# Minibinder variants against Elongator complex protein 5

A loop lysine is the landmark of this site on Elongator complex protein 5 from Eurotiales: it offers a binder backbone hydrogen bonds right beside a leucine-rich hydrophobic surface. Every structure and binding effect described here was predicted by computation, not measured.

Target sequence: MSPTFSIAHCDLVSDLLQQLLEGNSDTHLIVCATRSEFLVQLTAAIRLQRADPDTAASHGLLTKTIGLLARSSKTRLAFCPSLESLRAYLAILGPAVGVATEDGSLSHGRQLLVVLDMMALHVTTSEFSAQGLSRTLASAVEASSRVGMDLRLYECMNALDPSSSVRGSKLWDTSIPLLNGSVRMRSDQSTWGGRGVTVKRVAERWFESDHTH

Starting 72-residue minibinder: SKKSKKILKKFLKYFKRMRKEGKPVDVKAFKKENGISDEEDEKDAVPMTPEQFIYSLDYLNNGDDDDFDDLL

Predicted complex (target, then binder):
Amino acid sequence: MSPTFSIAHCDLVSDLLQQLLEGNSDTHLIVCATRSEFLVQLTAAIRLQRADPDTAASHGLLTKTIGLLARSSKTRLAFCPSLESLRAYLAILGPAVGVATEDGSLSHGRQLLVVLDMMALHVTTSEFSAQGLSRTLASAVEASSRVGMDLRLYECMNALDPSSSVRGSKLWDTSIPLLNGSVRMRSDQSTWGGRGVTVKRVAERWFESDHTH
Amino acid sequence: SKKSKKILKKFLKYFKRMRKEGKPVDVKAFKKENGISDEEDEKDAVPMTPEQFIYSLDYLNNGDDDDFDDLL
Repeated sequence: MSPTFSIAHCDLVSDLLQQLLEGNSDTHLIVCATRSEFLVQLTAAIRLQRADPDTAASHGLLTKTIGLLARSSKTRLAFCPSLESLRAYLAILGPAVGVATEDGSLSHGRQLLVVLDMMALHVTTSEFSAQGLSRTLASAVEASSRVGMDLRLYECMNALDPSSSVRGSKLWDTSIPLLNGSVRMRSDQSTWGGRGVTVKRVAERWFESDHTH
Repeated sequence: SKKSKKILKKFLKYFKRMRKEGKPVDVKAFKKENGISDEEDEKDAVPMTPEQFIYSLDYLNNGDDDDFDDLL
């Protein structure tokens, strides 16, 4: 019973939530933001979807059905707005927190640990580096293994500014320095000769990429 | 809409009871016992705001039972 570690792609938090709620797994979703920030992103994502006639459909997330409420009971939220809080949360995550399956709980399905915007959480810190990312990625892998849950990473776009370069799946292709606290803040040319590595390459030490839509 | 709110209130009471008793929630059984089809559940559904949706996730998994009416 080895957990899987994967990177998946979903641009909008609204679509992510819909996928997770419609899935068969009990899900623990760690959001790398405050509750307020997440709510702003969810609201903006829904507004953006309503403005696109090709994707302007009924939003199941905002339709209070018995089915939605029941599926919502299988998804837990945690908010970790800083690297320190995320790492602390991952360190204390234990089997009892993940699932109530050992004492007559109805859930026997595959359990899923999701971390949203882990990479974006590093971008504004001195730890946006192979060293800093490896520390956090290893902590998440250890936590998921300890609780017996599959681990999946998502990076959603900023729904208020979709062109932003500091959020979203394009972060996986970003070149970063090897060590924490690098002074190389703007490296248009120097990244070709430096000791950089892509975010994705760092994560591929443990994670498989999922190219499905 | 009043019918949908009544049924949702009934479901939340059922959910609270099952959680207190440590029993599994069986949505299909609840719908059958109350004469609710899946199509009826979706068609008569009450809209909610993003704030209400996030609150429902908090309440259903971590919430105090005192906030029951906020989901309605």

In the starting model, the binder's central loop paired its backbone with that lysine, target K64, and with target L62. Binder helices 1 to 3 gathered around target I66, while helix 4 covered the surface around target L42 and L77. Each round was compared with the template, meaning the best design up to that point.

## The central loop and its neighbours

Round 1 made the swaps M48L/P50E, and the variant was predicted to lose heavily to the template on binding. Binder M48 had hydrogen-bonded to the backbone of target L62, and binder P50 had rested against target L42, T43 and L62. The variant could not be placed reliably. A charged glutamate may suit that largely nonpolar spot poorly, but neither swap was tested alone.

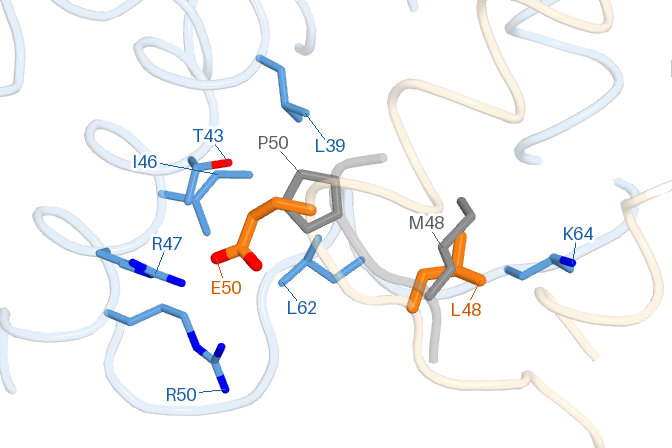
P50E and M48L near target T43, L62 and K64, with old side chains in gray, new ones in orange and target residues in blue. In every panel, a dashed line is a polar contact in that particular model; the text follows the consensus of the predictions, so the two can differ.

With L8Y/P50L in round 2, the modelled complex appeared less stable than the template. Binder L8, in helix 1, had lain against target K64 and I66, and proline had restrained the backbone near the start of helix 4. No trustworthy pose emerged, so extra bulk at position 8 and lost rigidity at position 50 remained only possible causes.

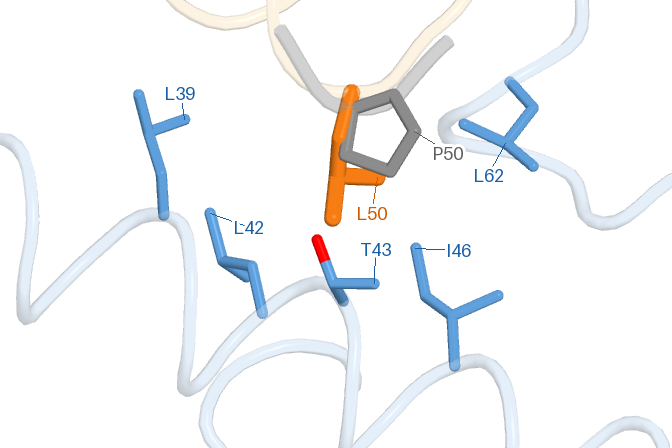
P50L beside target L39, L42, T43, I46 and L62.

In round 3, I54F/L71A left predicted binding about where it was. In helix 4, the new ring kept target F38 and L39 and traded target L42 and L77 for R35 and F79. In the binder's tail, A71 lacked the backbone hydrogen bond that L71 had made to target K64. The swaps may each have been neutral, or may have cancelled out.

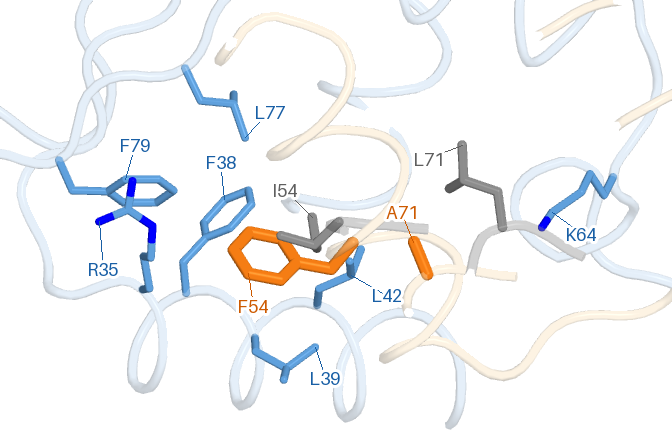
I54F and L71A with target R35, F38, L39, K64 and F79.

For A45K in round 4, the computed change in binding was a decrease. Binder A45 had sat against target T63, immediately before the loop's backbone pairing. The variant gave no dependable pose, but a long, charged side chain plausibly fitted that close approach less well than a methyl group.

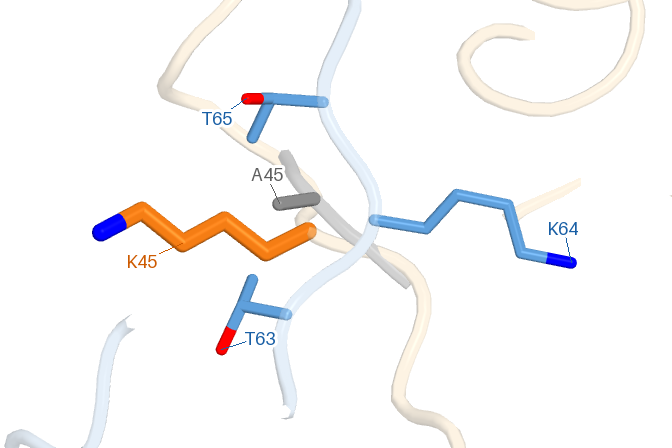
A45K next to target T63, K64 and T65.

## The helices and the loop between them

Following F11W/D41Y in round 5, predicted affinity fell relative to the template. Binder F11, in helix 1, had covered target I66, L69 and A70, while D41, in helix 3, had hydrogen-bonded to the backbone of target I66 and G67. Aspartate is well suited to capping the start of a helix, a role tyrosine would struggle to fill. With the pose uncertain, neither swap could be singled out.

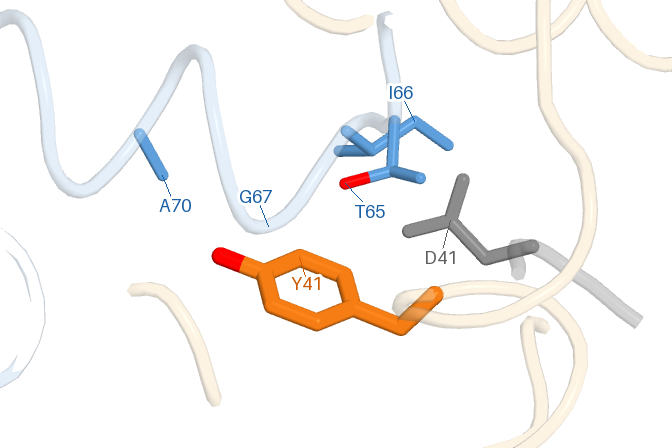
D41Y near target T65, I66, G67 and A70.

Under G22D/L57I in round 6, modelled binding was roughly preserved. The binder's loop residue D22 only grazed target D103, where glycine had made no lasting contact. In helix 4, I57 kept target L77 but let go of target S72, suggesting that another aliphatic side chain could do much of leucine's job. The starting design remained the template.

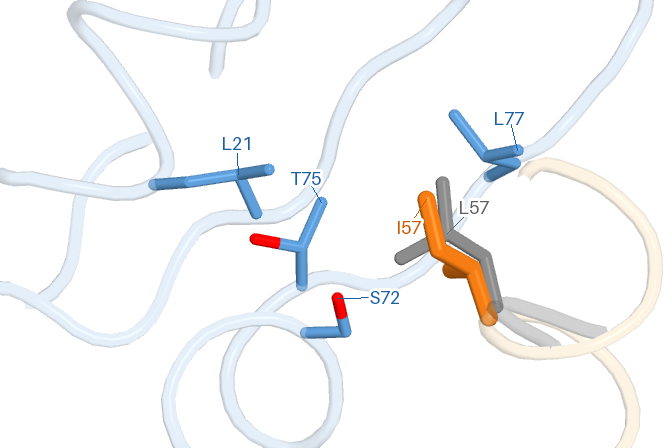
L57I among target L21, S72, T75 and L77.

Round 7 combined D44I/I54F, which was predicted to beat the template on binding by a wide margin. Binder F54 again reached target R35, F38, L39 and F79, a setting whose aromatic and aliphatic groups suit a phenyl ring. In the loop, I44 brushed target K64, T65 and I66, where aspartate had held no contact, although binder D41 lost its hydrogen bond to target I66.

Since I54F had only tied when paired with L71A, the difference could reflect D44I, the retention of L71, or both. D44I/I54F was carried forward as the new template.

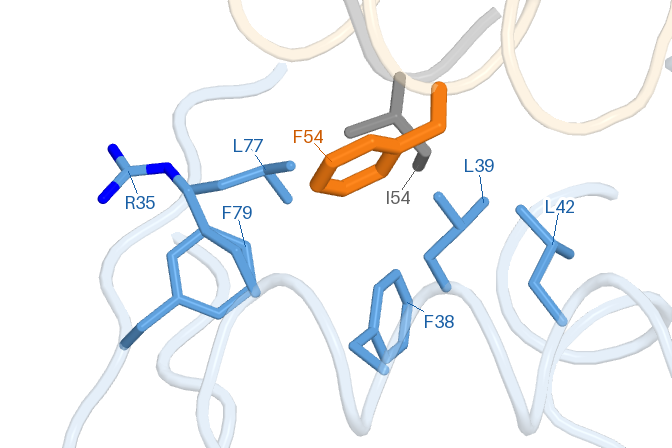
I54F among target R35, F38, L39, L42, L77 and F79.

Carrying M48I/F53L in round 8, the complex appeared far less stable in the prediction than the template. Binder I48 kept methionine's contacts. In helix 4, however, F53 had spanned target L17, L21, L42, L61 and L68, and leucine reached only L61. Binder L57 also slipped off target L77. An underfilled hydrophobic pocket was the likeliest explanation, though F53L was not isolated.

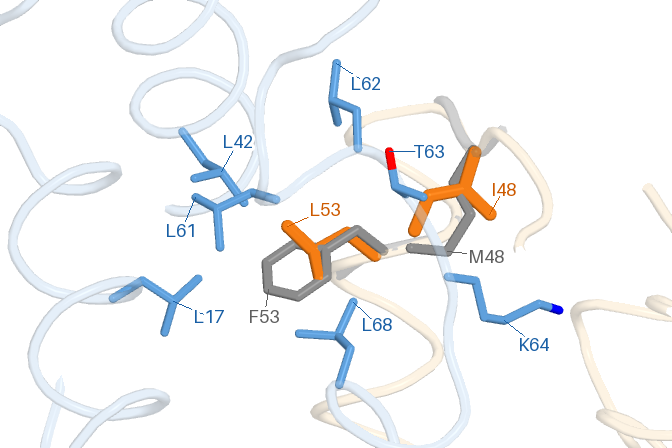
F53L and M48I with target L17, L42, L61, L62, K64 and L68.

In round 9, I44F greatly weakened predicted binding. The light touch of binder I44 on target K64, T65 and I66 vanished, and the ring found no stable partner. Other contacts appeared, including binder K31 with target I66, so the contacts did not account for the size of the loss.

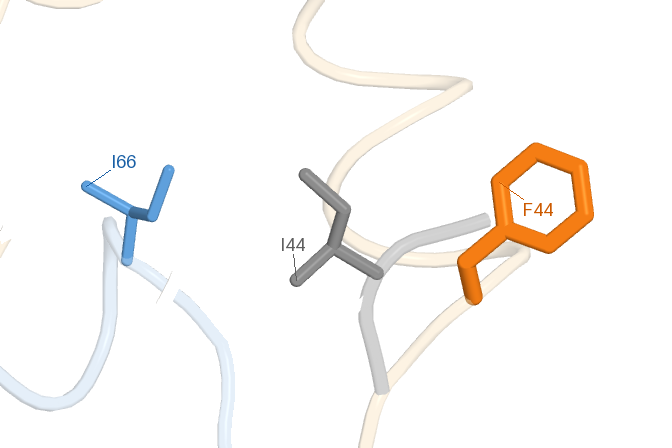
I44F beside target I66.

## Helix 1 and the approach to helix 4

For L8I/P50Y in round 10, the computed effect on binding was a large decrease. Binder I8 exchanged target I66 for L69. Binder Y50 retained proline's neighbours, target T43, I46 and L62, but binder E51 left target L39 and binder F53 withdrew from target L17 and L21. The tyrosine may have unseated helix 4, although L8I could also have contributed.

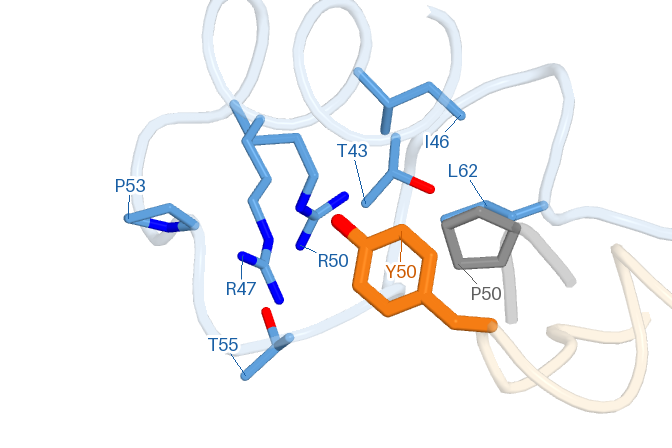
P50Y near target T43, I46, R47 and L62.

After F15I/P50F in round 11, expected affinity dropped far below the template's. In helix 1, I15 kept target S73 and added L69, while binder F50 lost target T43. Binder N61 also lost its hold on target S73. Every replacement of P50 had accompanied a loss, suggesting a preference for the compact, rigid proline, though each had come with a second swap.

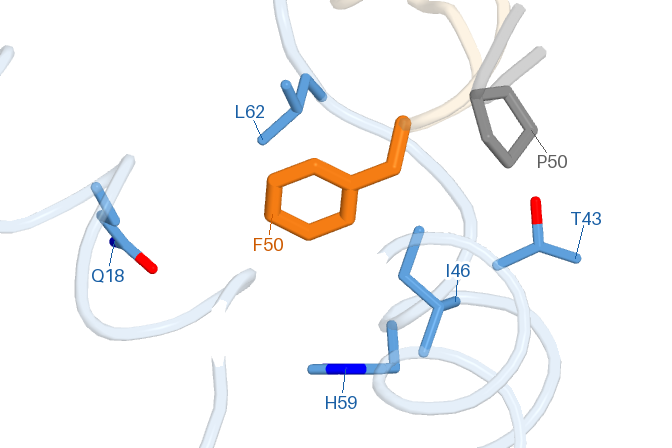
P50F near target Q18, T43, I46, H59 and L62.

Under P47W in round 12, modelled binding was severely impaired. Binder P47 had only skimmed target L62, and tryptophan made no lasting contact. Farther away, binder F30 parted from target I66 and binder N61 from target S73. This proline probably mattered for shaping the loop between the backbone-paired V46 and M48.

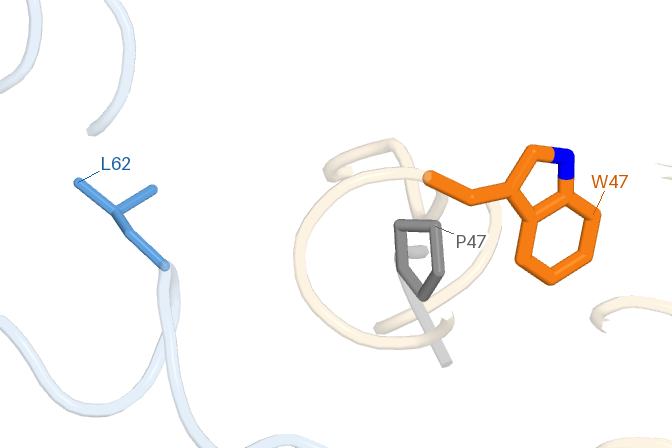
P47W beside target L62.

Round 13 tested F15M, which was predicted to win on binding against the template. Binder F15 had leaned on the polar target S73, whereas the flexible methionine settled against target L69, plausibly a better hydrophobic match. Binder L8 also reached target L69, binder R19 gained a hydrogen bond to the backbone of target S73, and binder D58 drew against target R35.

These gains apparently outweighed binder F30 leaving target I66 and binder N61 losing its hydrogen bonds to target S72 and S73. F15M joined D44I/I54F in the template.

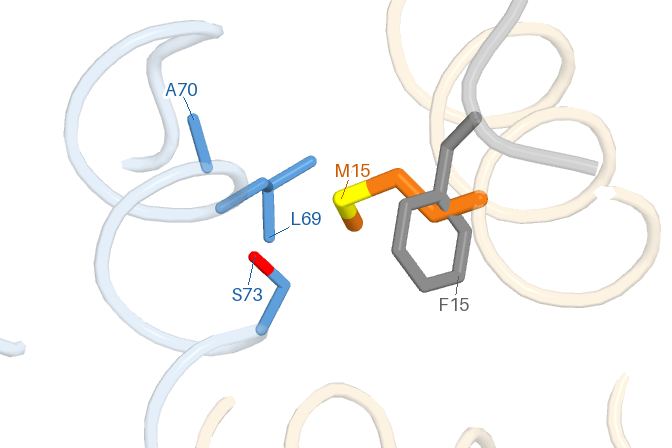
F15M alongside target L69, A70 and S73.

## The hydrophobic face, backbone pairing and rim

With L57K in round 14, the modelled complex looked much less stable than the template. Binder L57 had nestled against target S72 and L77; lysine held neither, and the binder shifted on the target. Binder R19 and L60 both lost target S73. The cost of burying a charge would explain why lysine fared so differently from isoleucine here.

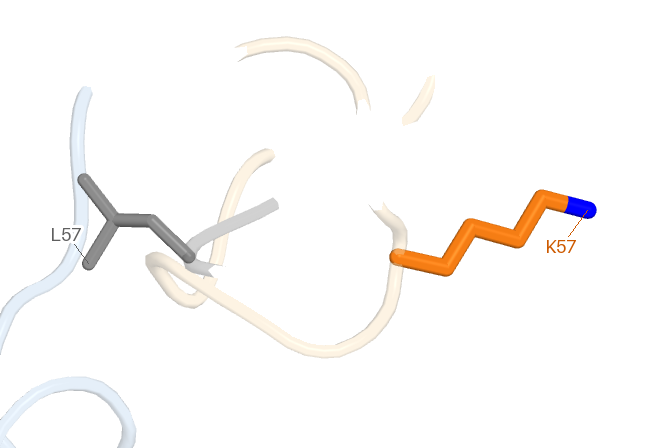
L57K, with the old binder laid onto the new pose and no target residue close enough to be drawn.

In round 15, V46S sharply weakened predicted binding. Binder S46 kept the backbone hydrogen bond with target K64, although the binder's tail residue L72 lost its own bond to that lysine. Those contacts hardly explained so large a loss. Beta-branched valine favors an extended backbone and may have held the loop ready to pair.

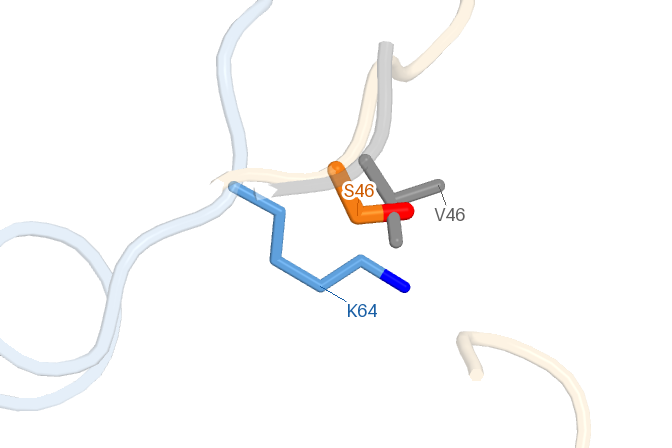
V46S next to target K64.

For R19K/M48L in round 16, computed binding went down. Binder R19, in helix 1, had hydrogen-bonded to target S73 and lain against target E102 and R76, despite sharing the latter's charge. Lysine kept none of this, whereas binder L48 preserved methionine's contacts with target L62 and K64. That pointed toward the loss of arginine's broad guanidinium group, without clearing M48L.

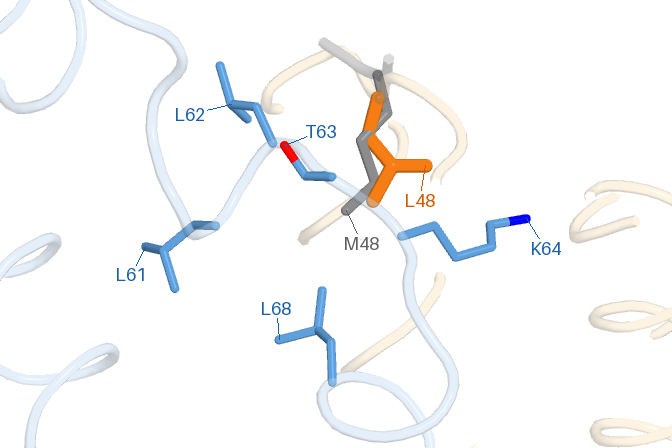
M48L along target L61, L62, T63, K64 and L68.

Following F11W/F53L in round 17, predicted affinity decreased steeply from the template's. The swaps enlarged the ring facing target I66, L69 and A70 and shrank the side chain in the target's leucine pocket. No reliable pose was available to interpret. Each swap had already appeared in a losing pair, consistent with a preference for phenylalanine at both positions but short of proof.

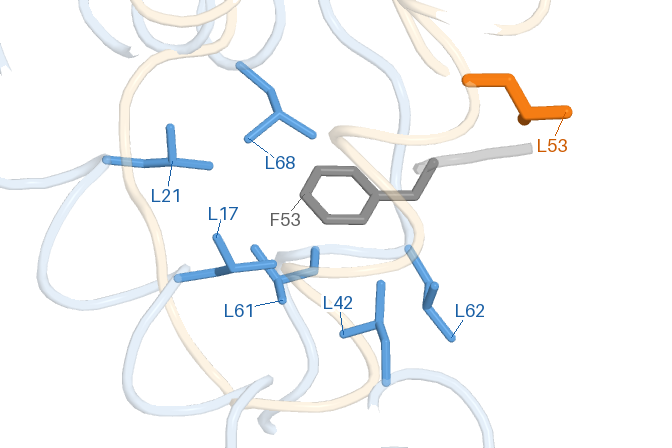
F53L, with the variant laid onto the earlier design's pose, among target L17, L21, L42, L61, L62 and L68.

Under V27I/N62Y in round 18, modelled binding was essentially preserved. In helix 2, the larger I27 turned valine's glancing contact with target I66 and A70 into firmer packing. In the loop after helix 4, Y62 gave up asparagine's hydrogen bond to target R35. Gain and loss may have balanced, and neither swap was kept.

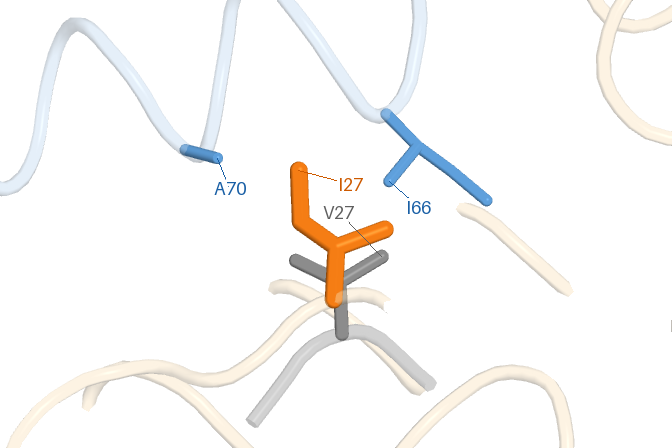
V27I against target I66 and A70.

## The interface as a whole

The best design was the round 13 variant, F15M/D44I/I54F, whose predicted binding ranked far above that of the start.

Final sequence: SKKSKKILKKFLKYMKRMRKEGKPVDVKAFKKENGISDEEDEKIAVPMTPEQFFYSLDYLNNGDDDDFDDLL

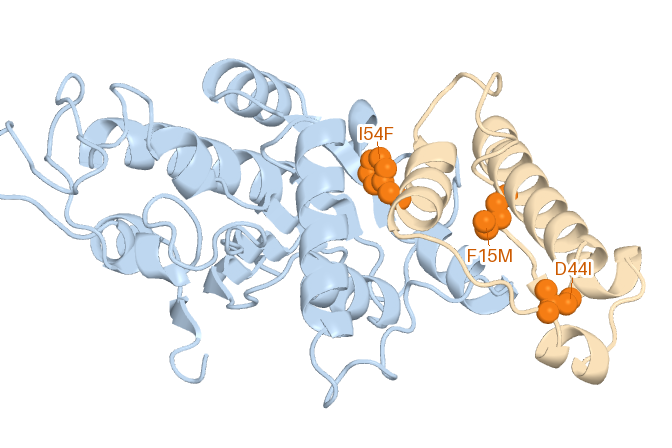
The whole final complex, with the target in pale blue, the binder in pale orange and the side chains of F15M/D44I/I54F as orange spheres.

The predictions favored a hydrophobic face on binder helix 4: compact P50 against target T43, I46 and L62, aromatic F53 in the leucine pocket, aromatic F54 near target F38 and F79, and an aliphatic residue at position 57 against target L77. At the edge, binder D58 supplied a salt bridge to target R35. On helix 1, they favored nonpolar L8, F11, L12 and M15 around target L69, with binder R19 reaching the backbone of target S73.

Between those helices, the preferred binder loop paired V46 and M48 with the backbone of target K64 and L62, supported by aliphatic I44, small A45 and rigid P47. Single swaps gave the clearest predicted warnings, against large aromatics at binder positions 44 and 47, lysine at 45 and 57, and serine at 46. Paired swaps argued more tentatively against replacing P50 or D41, shrinking F53, enlarging F11, or altering L8, R19 or M48.